# Tuning an antibody against a bacterial EAL domain protein

The target, from a bacterial EAL domain-containing protein: MKKMSVAYLKIDGMFIKDIVVDKVSYTMVKSINEIGKVMGLKTIAEFVENEKILQVLQEIGVDYAQGYHIHKPEAL

The starting antibody Fv: VH: QVQLQESGPGLVAPSQSLSITCTVSGFSITDEFFNWVRQPPGKGLEWLGMILIFDFTSYNSALKSRLSISKDNSKSQVFLKMNSLHTDDTARYYCARKYLGGSDYWGQGTTLTVSS VL: DIVLTQSPASLSASVGETVTITCRASGNIRNRLAWYQQKQGKSPQLLVYYASNLADGVPSRFSGSGSGTQYSLKINSLQPEDFGSYYCQHSYRGLSTFGGGTKLEIK

A model of the two together, with the target as the first chain:
């Protein structure tokens, strides 16, 4: 059985930073994540700065997160 | 001191509606998430629904048409409404704060009996 | 919807024994699994979140493990206060369910 490559969908940090204070940003991230699931892509949230943002991303079901500056993605 | 306290009608006739209020003290509920859970006598826990960021809600699919969850941040209250009650809705009803992957603060629950 | 199958439904054990309770999910829940203890007449209390993280104040004799569809709660060296009911719960993508529960009784 051949190993399949996993393609990723990055969610821009501009949407992530406001996810807990701006309903439009929250709704955008949720929609992008659902598109990723439908397309069989793993989702990565950029510039995750604090624990409340992380909690919201986990509830949405985002697959990976990167910290305050560009780092290797960590599974959620 | 953190406290969640449910209050409801106690006894309701079939086909009527339930309103339960969860009053929260010890922390601000503005950015907090909550689960509603019930437990029929002698039975297990059943998830009813949740309220999340910006008051987005999600419900148990079998009960969705009968449930409504809301909150009032200024009163520190979370609300559960359930329409078209059946005798099978007899249970203890809990509110709980959803935190990370679980519910870390629970109320003591309030008992609802649905009987003619 | 995800169904959680919890086993055993009831279990008798003595103080000092080690017990394991299992929770099987009908689909992959990506470690979004919590364990609760409920003593008779009391509200549930969180033991474990995200499959393996101990909640604050929970004794280290409790541990959670598993991934994908198979999860376990292990209680080492049972104490008198550990007898009661145990529930698993998943919470993933805006939906949640509980397992059917396990009643742990003193032998």

The site centred on the target helix spanning Glu51 to Ile60. On one side lay a patch around Val20 and Tyr26, and on the other, the Gly61 to Asp63 loop and the terminal Leu76.

All structures here were computed, and each outcome reflects a prediction of the interface rather than a measurement. Antibody residues are marked heavy or light and numbered sequentially along each chain; unmarked residues are the target's.

## 1. Heavy Leu100Gly and light Arg30Asn

Heavy Leu100 grazed the central helix, while light Arg30 formed a salt bridge with Asp63. Replacing both weakened predicted binding relative to the start and left no reliable pose. Losing the bridge or loosening the heavy loop may have been responsible.

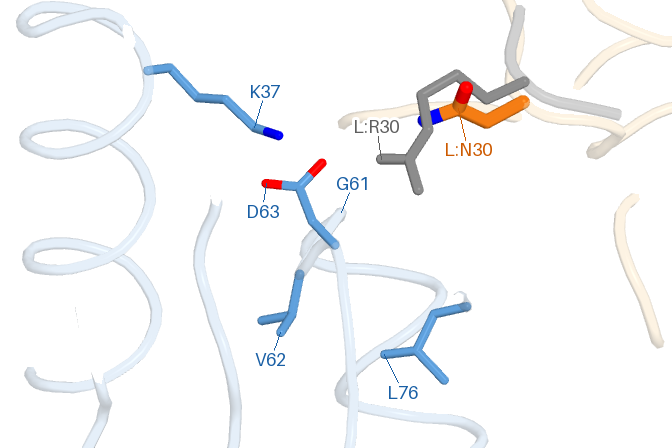
Light Arg30Asn overlaid on the earlier pose near Lys37, Asp63 and Leu76, with the old side chain gray, the new one orange and target residues blue. Throughout, dashed lines are the polar contacts of just the one model drawn; the text follows the consensus of the predictions, so the two can differ.

## 2. Heavy Asp31Gly, Phe54Glu and Tyr99Glu

Heavy Asp31 brushed Lys52, heavy Phe54 covered Val20 through Lys23 and Tyr26, and heavy Tyr99 hydrogen-bonded to Glu51. Computed binding held about level, so the start remained the running best.

The pose shifted. Heavy Glu54 had no stable partner, but heavy Glu99 paired with Lys52 and heavy Phe33 gained packing, perhaps offsetting the loss.

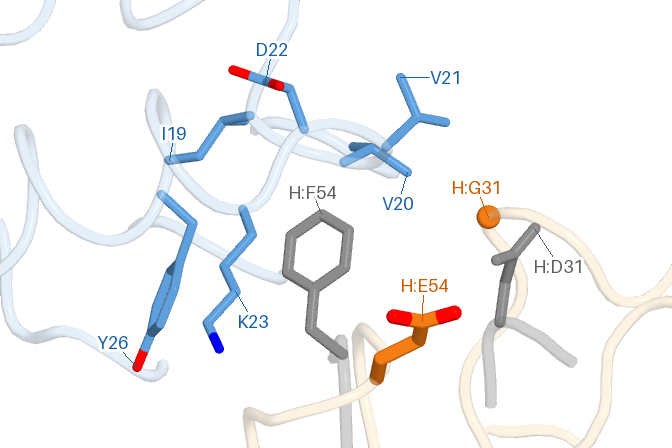
Heavy Phe54Glu and Asp31Gly, with target Ile19 through Lys23 and Tyr26.

## 3. Light Arg93Glu

Light Arg93 bridged to Glu34 and rested against Lys37. With its charge reversed, the candidate came out behind in the prediction. No dependable pose emerged, though repulsion from Glu34 is a plausible cause.

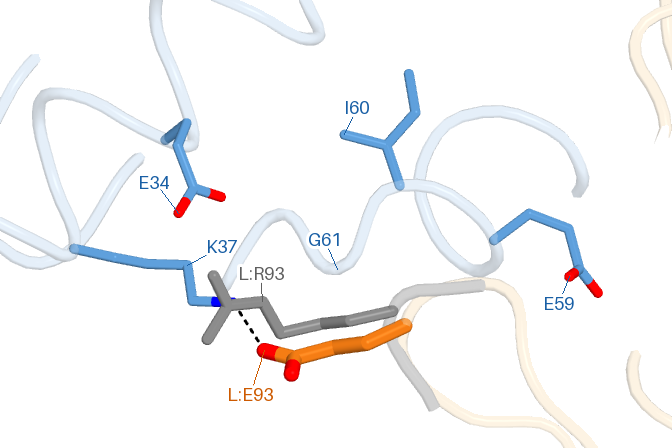
Light Arg93Glu near Glu34, Lys37 and Gly61.

## 4. Heavy Phe33Asp and light Arg32Leu

Heavy Phe33 lay across Gln55, Val56 and Glu59, and light Arg32 hydrogen-bonded to the Leu76 backbone. Computed binding went down, and the pose became uncertain. An acid probably suits the surface beside Glu59 poorly, but either substitution could have done the damage.

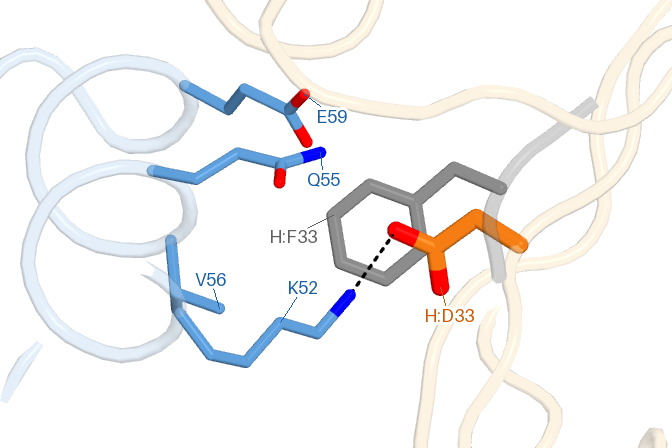
Heavy Phe33Asp beside Lys52, Gln55, Val56 and Glu59.

## 5. Heavy Asp31Gly and Tyr99Thr

Heavy Asp31 scarcely reached Lys52, while heavy Tyr99 bonded to Glu51. This candidate came out ahead in the prediction and became the running best.

Heavy Gly31 hydrogen-bonded to Lys52 through its backbone. Heavy Thr99 only skimmed Gln55, but heavy Leu100 settled against Glu51 and the light Gly94 backbone bonded to Glu59. Smaller side chains may have let the loops sit closer.

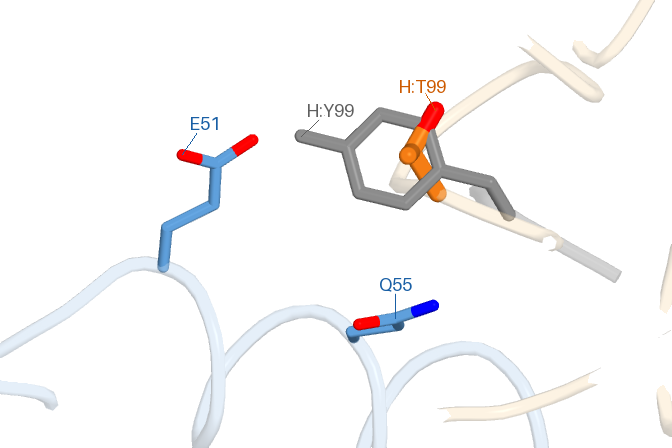
Heavy Tyr99Thr with Glu51 and Gln55.

## 6. Heavy Phe56Asp and light Arg93Asn

Heavy Phe56 leaned on Lys23 and Tyr26, and light Arg93 now bonded to the Gly61 backbone. Predicted binding was stronger, and both substitutions were kept.

Heavy Asp56 hydrogen-bonded to Tyr26 and formed a salt bridge with Lys30. Light Asn93 bonded to Lys37 and, backbone to backbone, to Gln58. Either set of polar contacts could explain the gain.

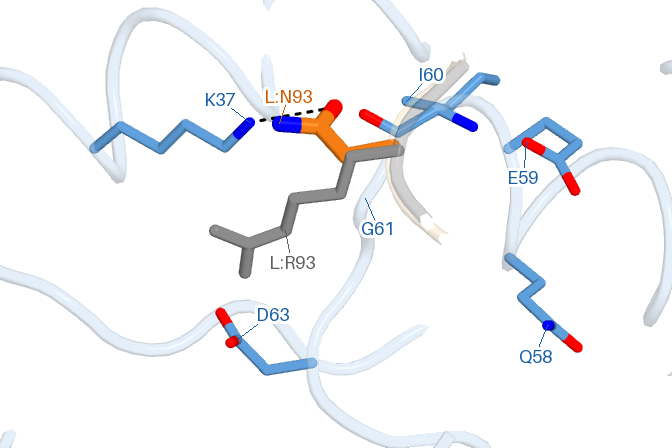
Light Arg93Asn among Lys37, Gln58 and Gly61.

## 7. Heavy Phe33Leu, heavy Leu100Pro and light Arg30Trp

Heavy Phe33 touched Gln55 and Val56, heavy Leu100 touched Glu51, Leu54 and Gln55, and light Arg30 paired with Asp63. The prediction was essentially unchanged, and the running best stood.

Both heavy replacements retained some helix packing, while light Trp30 traded the salt bridge for contact with Ala75. That bridge appeared replaceable.

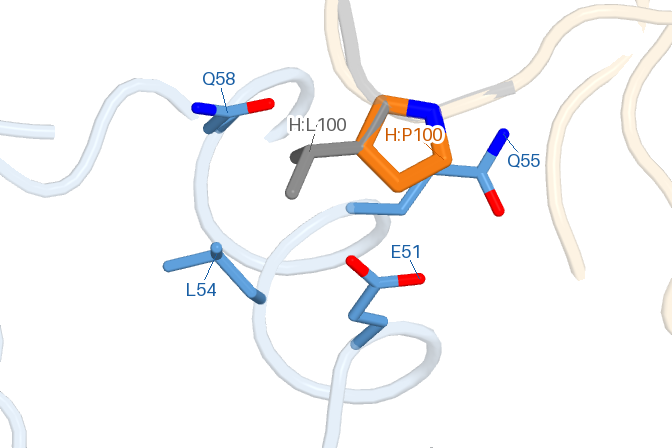
Heavy Leu100Pro against Glu51, Leu54, Gln55 and Gln58.

## 8. Light Ser91Asp

Light Ser91 hydrogen-bonded to Gln58 through its backbone. With aspartate there, computed binding fell sharply, and the antibody could not be placed with confidence. The likely problem was a negative charge crowded close to Glu59.

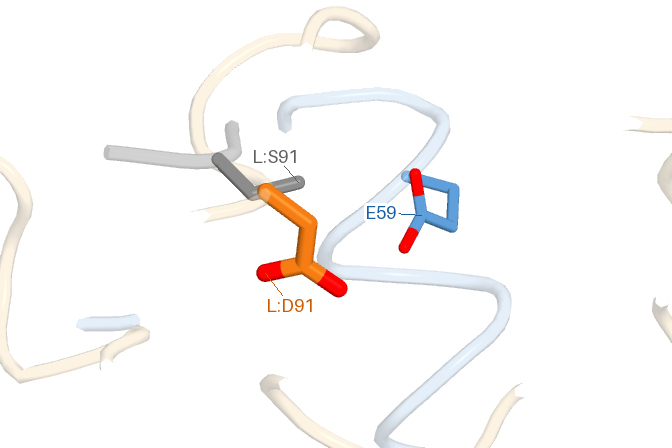
Light Ser91Asp next to Glu59.

## 9. Heavy Leu100His and light Ser91Tyr

Heavy Leu100 rested on Glu51, Leu54 and Gln55, while light Ser91 held Gln58. The pair came out behind in the prediction.

Heavy His100 gained a hydrogen bond to Glu51 but left Leu54. Light Tyr91 made no lasting contact, and light Tyr92 lost its bond to Gly61, suggesting that the added bulk disturbed the loop.

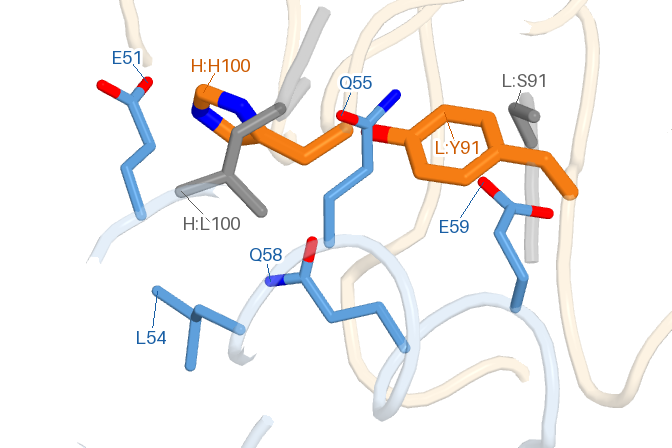
Heavy Leu100His and light Ser91Tyr with Glu51, Leu54, Gln58 and Glu59.

## 10. Light Tyr92Arg

Light Tyr92 lay against Gln58, Gly61 and Leu76 and bonded to the Gly61 and Val62 backbones. Computed binding went up, giving a new running best.

Light Arg92 preserved those bonds, added another to the Leu76 backbone and formed a salt bridge with Asp63. Its positive tip, rich in hydrogen-bond donors, probably suited this cluster of oxygen atoms.

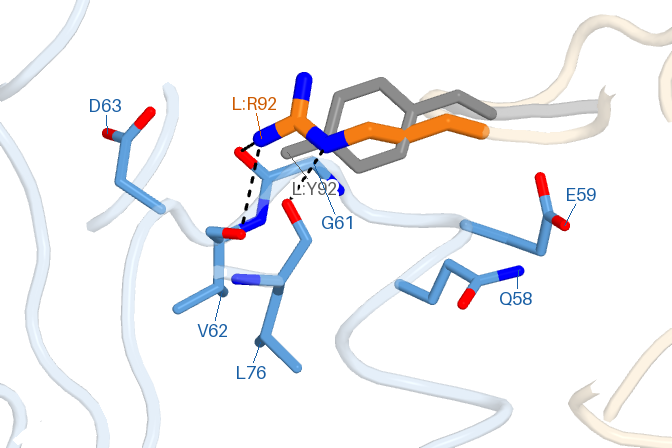
Light Tyr92Arg with Gly61, Val62, Asp63 and Leu76.

## 11. Heavy Phe54Ile, heavy Asp56Glu and light Gly94Phe

Heavy Phe54 spanned the Val20 patch, heavy Asp56 held Tyr26 and Lys30, and light Gly94 bonded to Glu59. Predicted binding was weaker.

Heavy Ile54 reached only Val21 and Tyr26, and heavy Glu56 lost the hydrogen bond and salt bridge despite keeping the charge. These losses may have outweighed new packing by light Phe94.

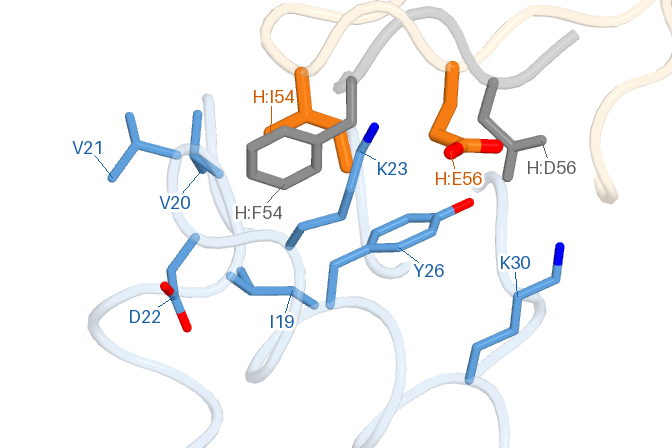
Heavy Phe54Ile and Asp56Glu near target Val21, Tyr26 and Lys30.

## 12. Heavy Leu52Phe and Asp56Asn

Heavy Leu52 sat against Glu59, and heavy Asp56 engaged Tyr26 and Lys30. The candidate finished far behind in the prediction.

Both new side chains made only glancing contact, and light Arg92 lost packing. Removing the charge facing Lys30 probably hurt, though the larger ring may also have fitted badly.

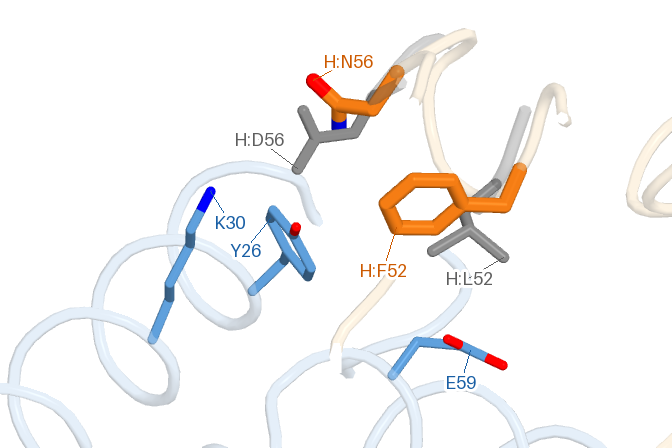
Heavy Asp56Asn and Leu52Phe with target Tyr26, Lys30 and Glu59.

## 13. Heavy Ile53Val, light Arg30Asn and light Asn31Lys

Heavy Ile53 touched Val20, Tyr26 and Val56. Light Arg30 paired with Asp63 but lay near the positive Lys42, and light Asn31 had no regular partner. Predicted binding strengthened, and all three substitutions were carried forward.

Heavy Val53 kept the same neighbours, light Asn30 bonded to the Ala75 backbone, and light Lys31 stayed unengaged. The contacts offer no clear explanation, although easing repulsion may have helped now that light Arg92 also held Asp63.

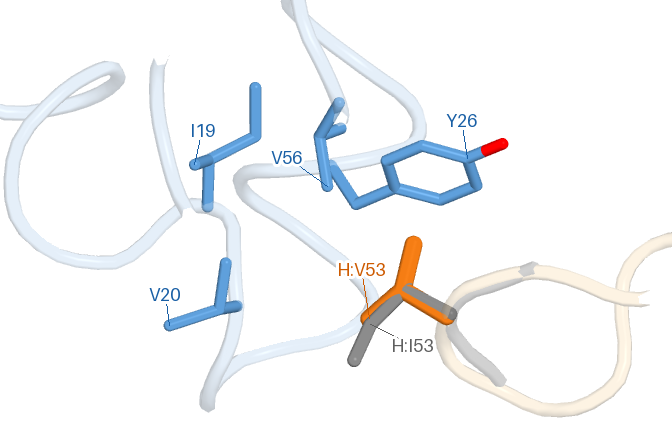
Heavy Ile53Val among Ile19, Val20, Tyr26 and Val56.

## 14. Heavy Phe54Leu and light Tyr50Asn

Heavy Phe54 covered Val20 through Lys23 and Tyr26, whereas light Tyr50 just brushed Gln58. Computed binding dropped.

Heavy Leu54 missed Val20 and Asp22, and light Arg32 and light Ser91 lost their bonds to Gln58. Reduced coverage, or lost support around Gln58, could account for the decline.

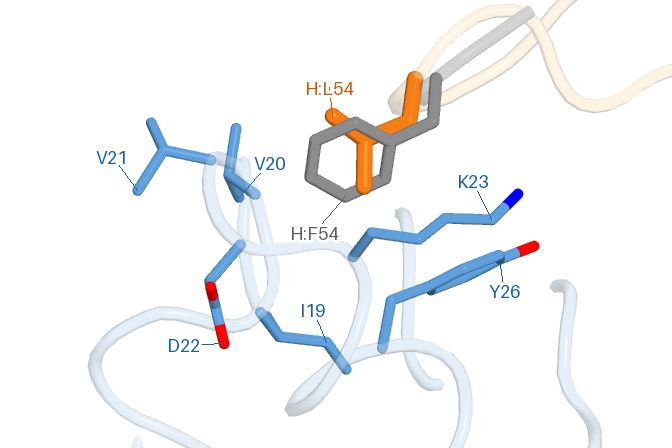
Heavy Phe54Leu over Ile19 through Lys23 and Tyr26.

## 15. Heavy Val53Leu and Gly101Pro

Heavy Val53 nestled among Val20, Tyr26 and Val56, while heavy Gly101 had no consistent target contact. Predicted binding was much weaker.

Heavy Leu53 retained those partners, but heavy Leu100 slipped off Leu54 and heavy Phe33 off Lys52. Such modest changes hardly explain the fall; proline may have distorted its loop.

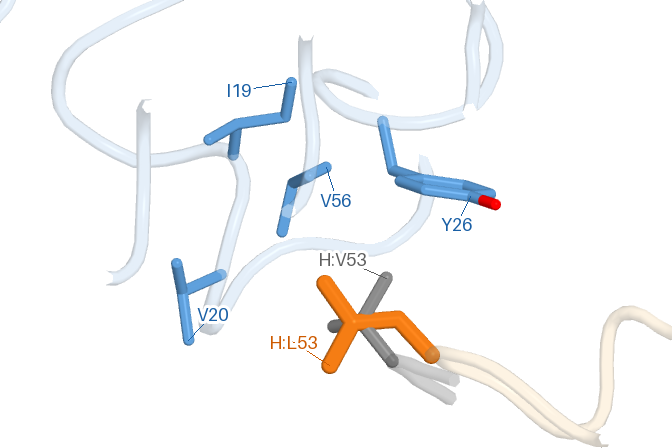
Heavy Val53Leu beside Val20, Tyr26 and Val56.

## 16. Heavy Asp56Gly and Thr99Asp

Heavy Asp56 linked Tyr26 and Lys30, and heavy Thr99 grazed Gln55. Computed binding went down steeply.

Heavy Asp99 gained a hydrogen bond to Gln55, but heavy Gly56 could not make the aspartate's polar contacts. Backbone bonds from heavy Gly31 and heavy Lys98 also vanished, so both substitutions may have contributed.

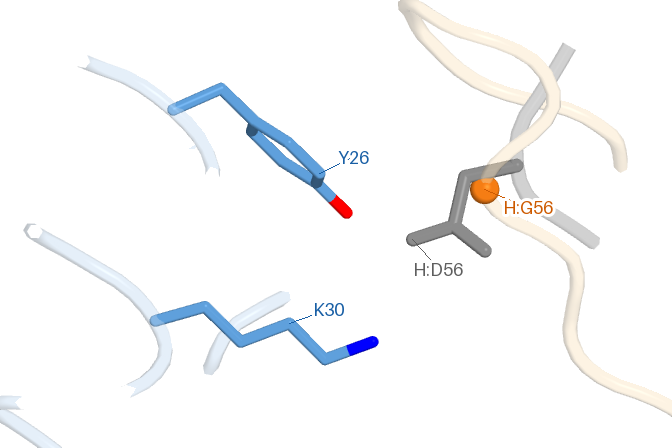
Heavy Asp56Gly facing Tyr26 and Lys30.

## 17. Light Asn93Trp

Light Asn93 touched Gly61 and shared a backbone hydrogen bond with Gln58. Tryptophan came out behind in the prediction.

The backbone bond survived, but light Arg92 lost its bonds to Gly61 and Val62. The large ring probably pushed that neighbour out of position.

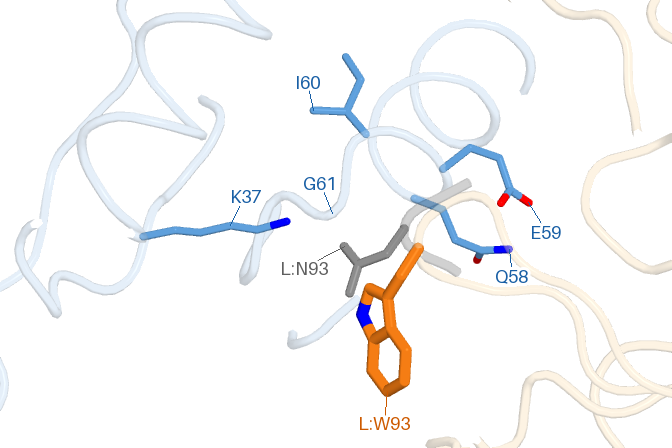
Light Asn93Trp near Lys37 and Gln58 through Gly61.

## The resulting design

Candidate 13 was the overall best, with predicted binding far stronger than the start's and a confidently modelled interface. It carried Asp31Gly, Ile53Val, Phe56Asp and Tyr99Thr in the heavy chain, and Arg30Asn, Asn31Lys, Tyr92Arg and Arg93Asn in the light.

Its sequence: VH: QVQLQESGPGLVAPSQSLSITCTVSGFSITGEFFNWVRQPPGKGLEWLGMILVFDDTSYNSALKSRLSISKDNSKSQVFLKMNSLHTDDTARYYCARKTLGGSDYWGQGTTLTVSS VL: DIVLTQSPASLSASVGETVTITCRASGNINKRLAWYQQKQGKSPQLLVYYASNLADGVPSRFSGSGSGTQYSLKINSLQPEDFGSYYCQHSRNGLSTFGGGTKLEIK

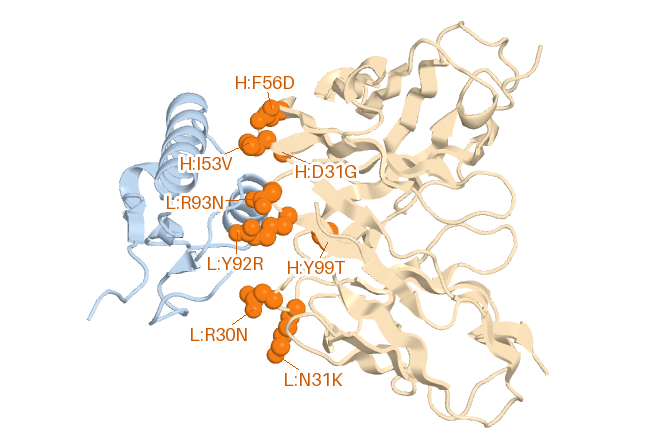
The final complex, with the target pale blue, the antibody pale orange and side chains changed from the start as orange spheres.

## What this target wants

The predictions favor arginine at light 92, reaching Asp63 and the nearby backbone; this was the only gain isolated to one substitution. They favor compact neighbours around it: light Ser91, light Asn93 and light Gly94, whose backbones met Gln58 and Glu59.

At the Tyr26 patch, they favor valine at heavy 53, phenylalanine at heavy 54 and aspartate at heavy 56, facing Lys30. These preferences are less certain because the substitutions came in groups, and one candidate lost heavy Phe54 at no net cost.

Along the central helix, the favored design placed hydrophobic residues at heavy 33 and 100, with some latitude in shape, and paired heavy Glu32 with Lys52 and heavy Lys98 with Glu59. Small residues at heavy 31 and 99 appeared to help it settle.

The predictions argue against acids or large rings at light 91 and 93 and, more tentatively, against replacing heavy Asp56, placing an acid at heavy 33 or putting proline at heavy 101.